Biochemist: The target is a YdhG-like domain-containing protein from Bacteroidota: MAQMSVNDILARYDEKIALLASQLRKFILDELKDIREIPDDSANIIGYGYGTGYKDMICTILLSKKGVKLGFYKGSELPDPNNILIGTGKIHRFAEIKSAPGIADPALKKMLIAAVAAHKKRQA

The starting nanobody, numbered sequentially, is: EVQLVESGGGLVQAGGSLRLSCAASGSDDIPVIMGWYRQAPGKQRVVVASITLAEETKYSNSVKGRFTISRDNAKNTVYLQMNSLKPEDTAVYYCWLKLFNGRKYWGQGTQVTVSS

The two are predicted to dock like this:
């Protein structure tokens, strides 16, 4: 069911954007074992969390006709020594995903690890 | 609790412009989608425009090319620039948003009246 809704969201975008988002999706699912995939059809977002609520979210894939971003729940509170996060909101931050090599950037993996660690602290 | 504060409505002659604003306060959650709908007297409400967190926009056919939606995430504010206004644009305009937790909120509405 989640795969069908993810496919519906990806189908709205040209092949370059859809492929890049699919590669990012695979990376997230490989790195974050047993994470729940929660597509939001109205916002063209694919959420990833260890639970059913917003506070359980780790990250989100954000799609637009301009490209792909990886959003981080409460990203303003995460360590960002490599300055990969952008955004002007109070709590949310995003990494731009411009290419497949960008997905392999160790800074991105480190950010995912930090987001999981922050989630675990919130659960304590 | 989330509060939506709308501004920018009023009376304008046909061909004129108005800019609506809607500021959200009271939550640290980010609006994943923000938008506007309108309701003319005696009519059902209709969607006017929406904008996602990724800034993807959608417009009803009746306003395409005349209205522009935008958002300022630092201010949690959504805007509707309305140009080339027509008498049929006369309505109460309501902003709305959906937070990542799935909760939806609506404003009280602001009157836009376009005289011929």
């Amino acid at each position: 069911m989640a795969q069908m809704s993810v496919n519906d969201i990806l189908a709205r975008y040209d092949e370059k954007i859809a492929l890049l988002a699919s590669q990012l999706r695979k990376f997230i699912l490989d790195e974050l074992k047993d994470i729940r995939e929660i597509p939001d059809d109205s916002a063209n977002i694919i959420g990833y969390g260890y639970g059913t609520g917003y506070k359980d979210m780790i990250c989100t894939i954000l799609l637009s006709k301009k490209g792909v971003k990886l959003g981080f729940y409460k990203g303003s509170e995460l360590p960002d020594p490599n300055n990969i996060l952008i955004g002007t909101g109070k709590i949310h931050r995003f990494a731009e995903i411009k290419s497949a090599p960008g997905i392999a950037d160790p800074a991105l993996k480190k950010m995912l690890i930090a987001a999981v660690a922050a989630h675990k602290k919130r659960q304590a | 609790e989330v509060q939506l504060v709308e501004s920018g409505g009023g009376l304008v002659q046909a061909g004129g412009s108005l800019r609506l604003s809607c500021a959200a306060s009271g939550s640290d959650d980010i609006p994943v989608i923000m938008g506007w709908y309108r309701q003319a007297p005696g009519k059902q409400r209709v969607v006017v425009a929406s904008i996602t967190l990724a800034e993807e926009t959608k417009y009803s056919n009746s306003v395409k090319g005349r209205f522009t939606i935008s958002r300022d995430n630092a201010k949690n504010t959504v805007y509707l620039q309305m140009n080339s206004l027509k008498p049929e644009d006369t309505a109460v305009y309501y902003c709305w948003l959906k937070l990542f937790n799935g909760r939806k909120y609506w404003g009280q509405g602001t009157q836009v009246t376009v005289s011929s």

Structural biologist: Every structure and outcome here is computed, with no experiment behind it.

Biochemist: Is the nanobody swap T52->L, in CDR2, an upgrade?

Structural biologist: No, the prediction is more of a sidegrade. Leucine keeps threonine's contact with target A43 and adds N44, while binder E56 loses its packing against target Y13. The starting design remains the template.

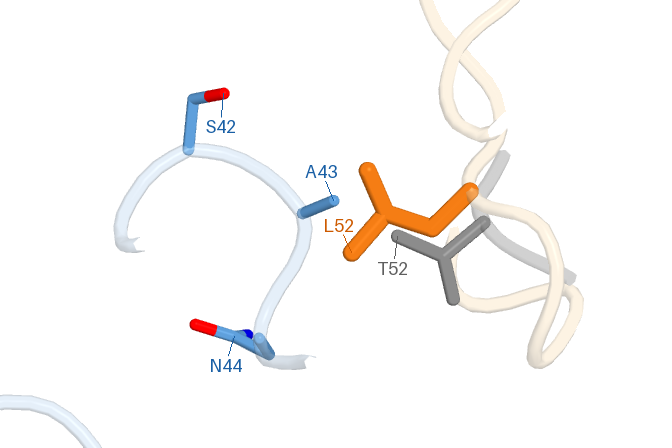
Binder T52->L beside target S42, A43 and N44, with the old side chain gray, the new one orange and target residues blue. These views use one predicted model apiece and draw its polar contacts as dashes; the text goes by what most predictions agree on, which may be fewer bonds.

Biochemist: Does T52->L with E56->W compromise recognition of the target?

Structural biologist: Yes, predicted recognition is severely compromised, with no reliable placement of the nanobody. CDR2's E56 had hydrogen-bonded to target Y13 and the K65 backbone. Since T52->L alone is neutral, the bulky tryptophan is the likely problem.

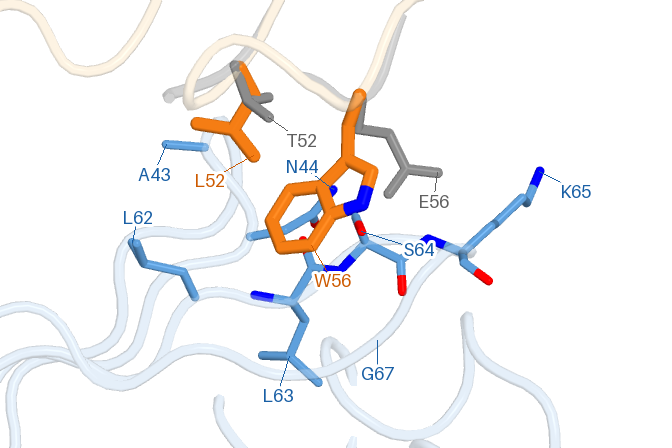
E56->W and T52->L laid onto the earlier pose, near target A43, N44, S64 and K65.

Biochemist: I'm worried I30->W, E56->P and F100->M might wreck binding. Should I be?

Structural biologist: Yes, binding is predicted to worsen greatly, and the docking is again uncertain. In the template, CDR1's I30 meets target H92, E56 supplies hydrogen bonds, and CDR3's F100 rests against target Y54, M57 and T60. All three loops change, so no single swap takes the blame.

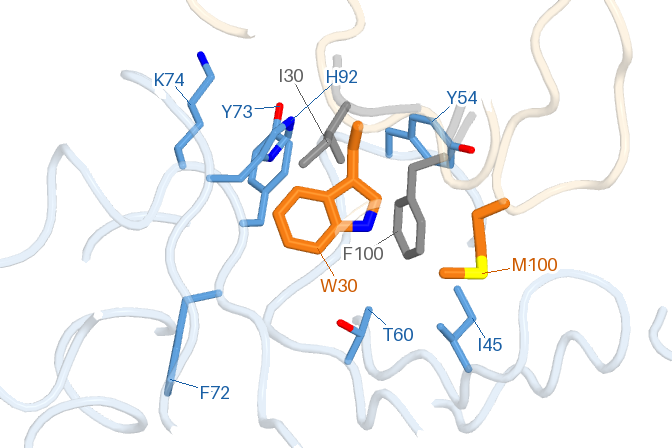
F100->M and I30->W with target Y54, T60, Y73 and H92.

Biochemist: Is D29->F, in CDR1, an upgrade?

Structural biologist: Yes, a predicted upgrade, and the new template. Aspartate lay against target Y54, whereas phenylalanine only grazes I91. The benefit may be indirect: binder D28 gains a salt bridge to target K74, I30 reaches target Y73 and F100 reaches target I38, although binder K98 loses a hydrogen bond.

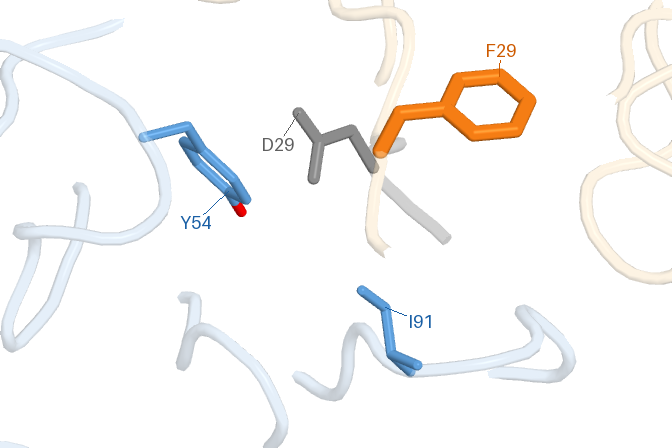
D29->F near target Y54 and I91.

Biochemist: Does K98->Y, in CDR3, compromise recognition?

Structural biologist: Yes, it is modelled as worse. Lysine forms a salt bridge with target D40. Tyrosine still touches and hydrogen-bonds to that aspartate, but has no charge, which suggests D40 prefers a positive partner.

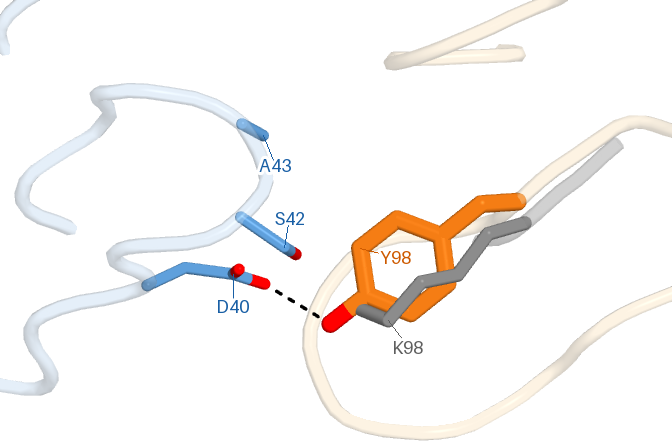
K98->Y near target D40, S42 and A43.

Biochemist: Should I worry that I33->V, K98->R and N101->R might wreck binding?

Structural biologist: No, together they should enhance it, and they become the template. Binder residue 33 goes from brushing target S42 to contacting A43. R98 keeps the salt bridge to target D40 and hydrogen-bonds to S42, as its forked, charged tip allows. R101 retains asparagine's links to target I38 and D40, while trading a hydrogen bond with the T52 backbone for one with P39's. The credit can't be divided.

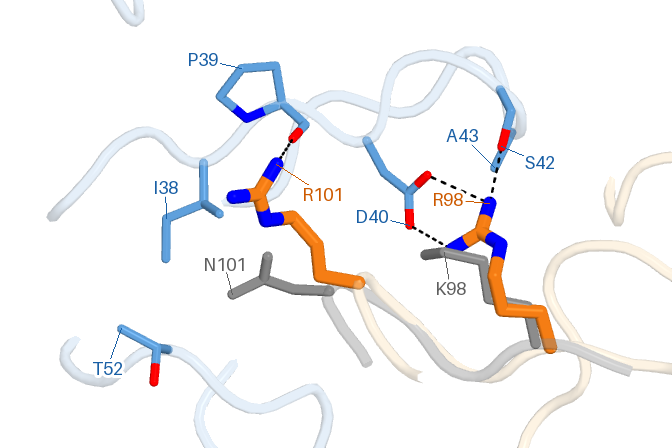
N101->R and K98->R with target I38, P39, D40 and S42.

Biochemist: Is D28->W with F100->K an upgrade?

Structural biologist: No, a large predicted downgrade, without a trustworthy binding arrangement. D28's backbone had hydrogen-bonded to target Y54, and F100 had filled a largely hydrophobic patch formed by target I38, D40, I45, G47, Y54 and M57. Burying a charge there is probably costly, though the tryptophan may also hurt.

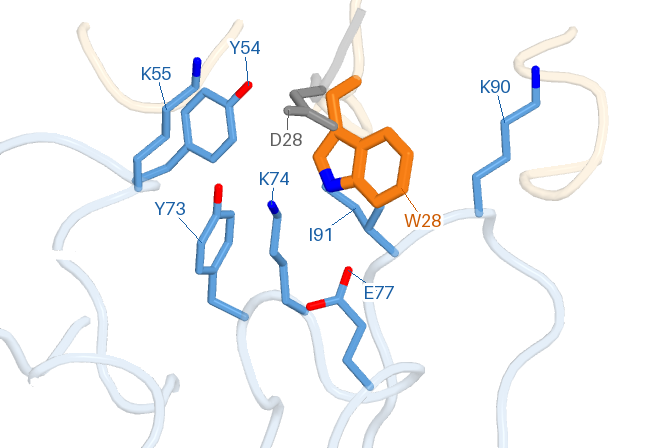
D28->W laid onto the earlier pose, near target Y54, K74, K90 and I91.

Biochemist: Do E56->I and R101->V compromise recognition?

Structural biologist: Yes, computed recognition suffers. Isoleucine touches only target N44, giving up glutamate's hydrogen bonds to Y13 and N44. Valine keeps target I38 but loses the bonds to P39 and D40. Either loss of polar contacts could explain it.

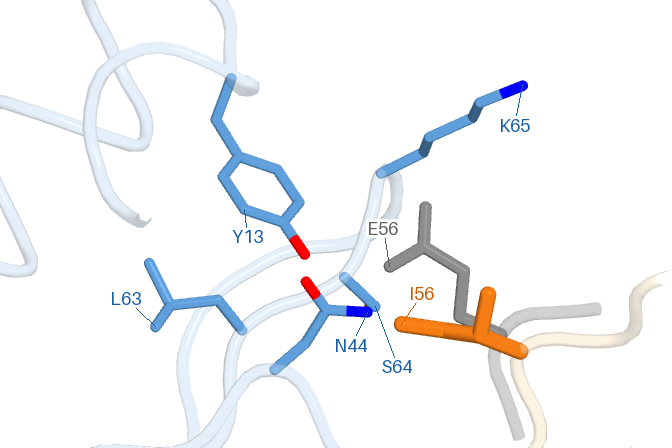
E56->I near target Y13, N44 and S64.

Biochemist: I'm worried about I30->P with F100->I. Should I be?

Structural biologist: Yes, binding is predicted to weaken. Where I30 touched target Y54, Y73, I91 and H92, proline retains just H92. Isoleucine at binder position 100 no longer reaches target I38, I45 or G47. Both footprints shrink, so this round can't separate them.

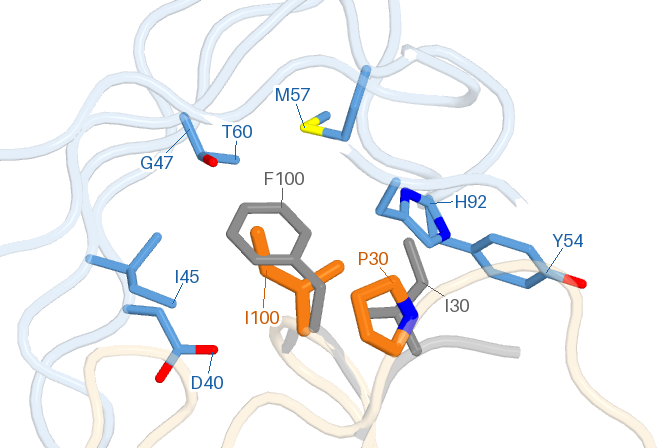
F100->I and I30->P with target I45, Y54, M57 and H92.

Biochemist: Is D28->L with F100->L an upgrade?

Structural biologist: No, a steep downgrade in the prediction. L28 loses the backbone bond to target Y54 and only skims I91. L100 keeps just D40 and M57 of the target patch. Hydrophobicity alone seems a poor substitute for a broad ring, though D28 changes too.

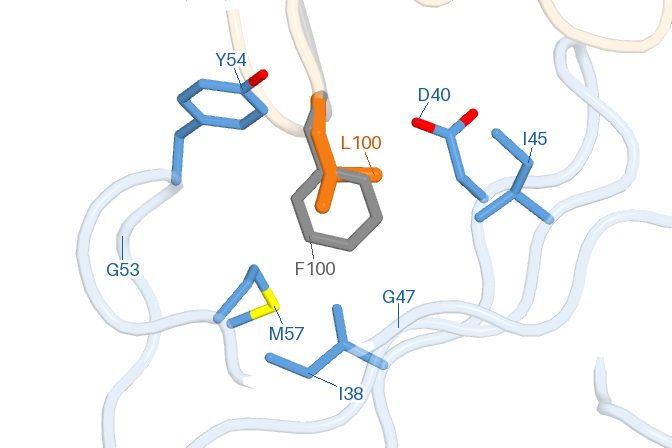
F100->L with target I38, D40, I45, Y54 and M57.

Biochemist: Do I30->P and L99->Y compromise recognition?

Structural biologist: No, predicted recognition improves, making this the template. Proline holds target Y54 and H92 but releases Y73 and I91, while CDR3's residue 99 leaves target Y54 and lightly touches D40. CDR1 seems to resettle: D28 gains a salt bridge to target K90, and F29 meets target Y54. Neither swap is isolated, but proline's success here makes F100->I the likelier culprit earlier.

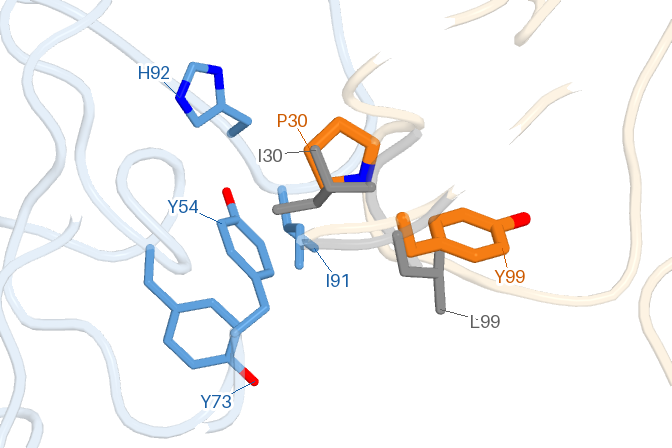
I30->P and L99->Y near target Y54, Y73, I91 and H92.

Biochemist: Might F29->M, A54->V and F100->W wreck binding?

Structural biologist: They are predicted to worsen it. F29 lay against target Y54 and Y73, and methionine keeps only Y54. Binder residue 54 touches target L62 either way. Tryptophan covers phenylalanine's whole patch, adding target G53 and a hydrogen bond to the T52 backbone, but binder R101 loses its bond to target P39. The larger ring's extra contacts don't rescue the combination.

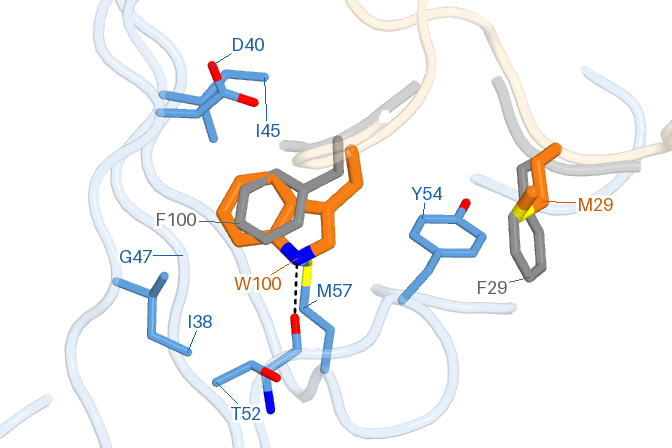
F100->W and F29->M with target I38, I45, T52, Y54 and M57.

Biochemist: Is V32->L with Y99->F an upgrade?

Structural biologist: No, a modelled downgrade. CDR1's leucine keeps valine's contacts with target A43 and I45 and adds Y54, which F99 also meets in place of D40. Meanwhile binder R101 loses its hydrogen bonds to target P39 and D40, and L53 leaves target H92. Crowding around target Y54 may displace the loops.

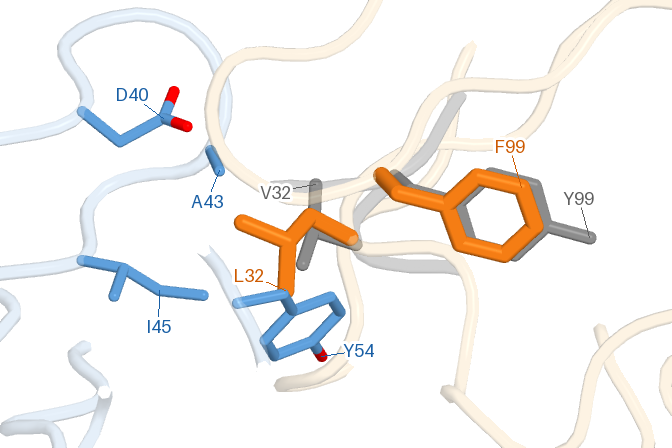
V32->L and Y99->F with target D40, A43, I45 and Y54.

Biochemist: Do D28->R and R98->L compromise recognition?

Structural biologist: Yes, badly, by prediction. Two salt bridges vanish: D28's with target K90 and R98's with target D40. R28 still touches target I91 but brings positive charge near a lysine, and L98 merely brushes target S42. Lost charge pairing is the likely cause.

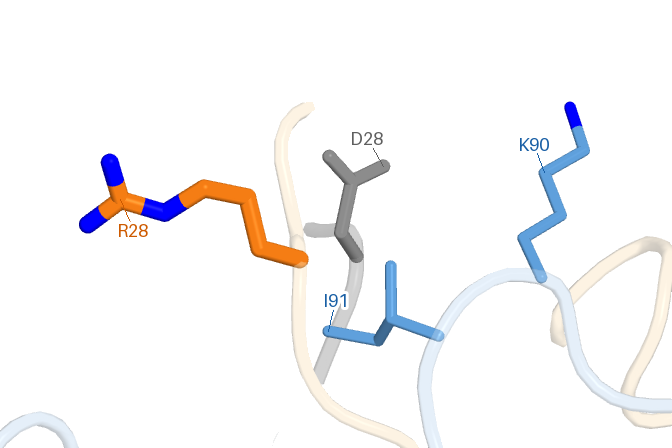
D28->R near target K90 and I91.

Biochemist: I'm worried E56->T might wreck binding. Should I be?

Structural biologist: Yes, binding is expected to worsen. Glutamate hydrogen-bonds to target Y13 and lies against Y13 and S64. Threonine makes only glancing contact with those, N44 and L63. It is polar, but probably too short to make the bond.

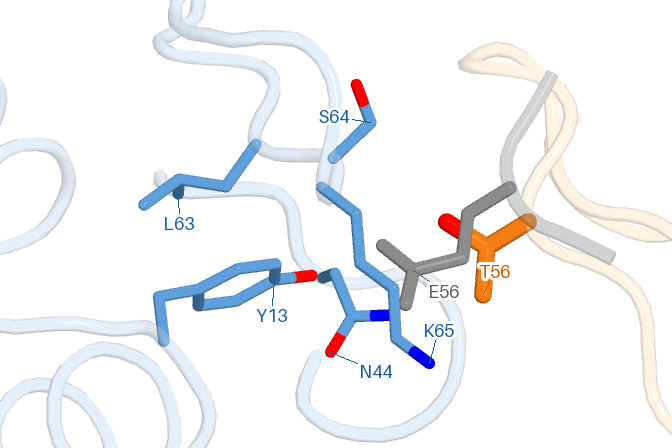
E56->T near target Y13, N44, L63 and S64.

Biochemist: Is L53->E with E56->M an upgrade?

Structural biologist: No, a major predicted downgrade. Methionine reaches target Y13 and S64 but lacks the hydrogen bond. CDR2's residue 53 moves from target H92 to L62 and F94, putting a carboxylate against hydrophobic side chains. Both changes plausibly hurt.

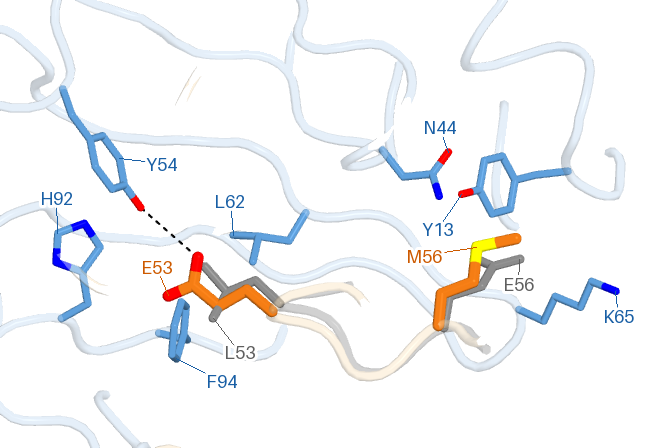
E56->M and L53->E with target Y13, L62, H92 and F94.

Biochemist: Does Y99->R compromise recognition?

Structural biologist: Yes, the prediction is worse. Tyrosine only grazed target D40, whereas arginine contacts and hydrogen-bonds to target Y54. However, binder P30 loses its contact with that Y54, and D28 loses its salt bridge to target K90. The new bond seems to come at CDR1's expense.

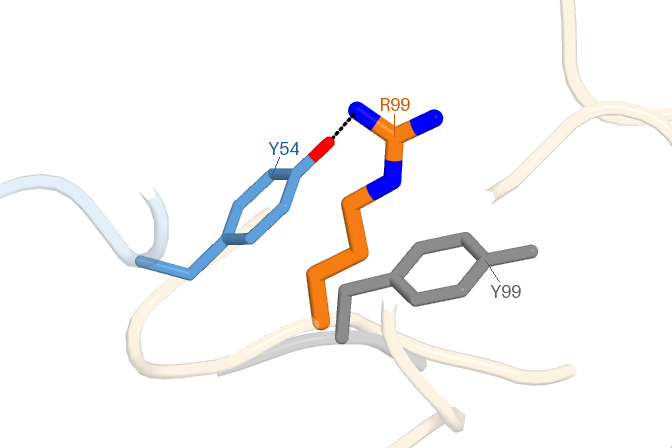
Y99->R near target Y54.

Biochemist: Which design is best overall?

Structural biologist: The template carrying D29->F, I30->P, I33->V, K98->R, L99->Y and N101->R. It is predicted to be far better than the start, with a confidently modelled interface: EVQLVESGGGLVQAGGSLRLSCAASGSDFPPVVMGWYRQAPGKQRVVVASITLAEETKYSNSVKGRFTISRDNAKNTVYLQMNSLKPEDTAVYYCWLRYFRGRKYWGQGTQVTVSS

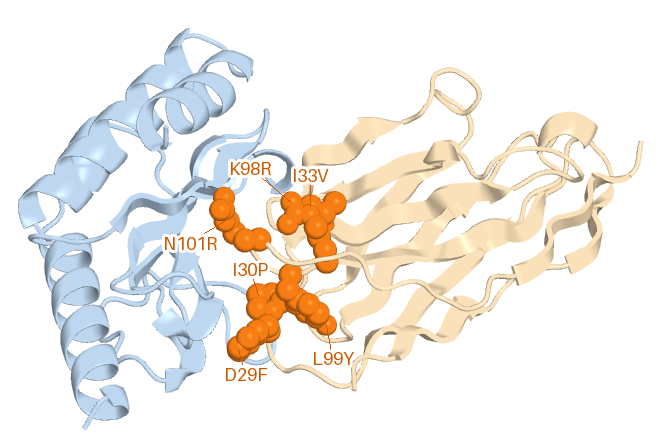
The final complex, with the target pale blue, the binder pale orange and side chains that differ from the start as orange spheres.

Biochemist: So what does this target want from a binder?

Structural biologist: In CDR3, the predictions favor phenylalanine at 100, covering target I38, I45, Y54 and M57, and a positive side chain at 98 to pair with target D40. Arginine serves there and at 101, beside target I38, P39 and D40. In CDR2, they favor glutamate at 56, long enough to hydrogen-bond to target Y13, and leucine at 53. In CDR1, they favor aspartate at 28 opposite target K90, phenylalanine at 29 against target Y54 and Y73, and compact hydrophobic residues at 30, 32 and 33.

They argue against removing the charges at binder positions 28, 56 and 98, replacing F100, or pressing residue 99 against target Y54. The evidence is firmest at 29, 56, 98 and 99, where single swaps are compared; the other preferences are inferred from combinations.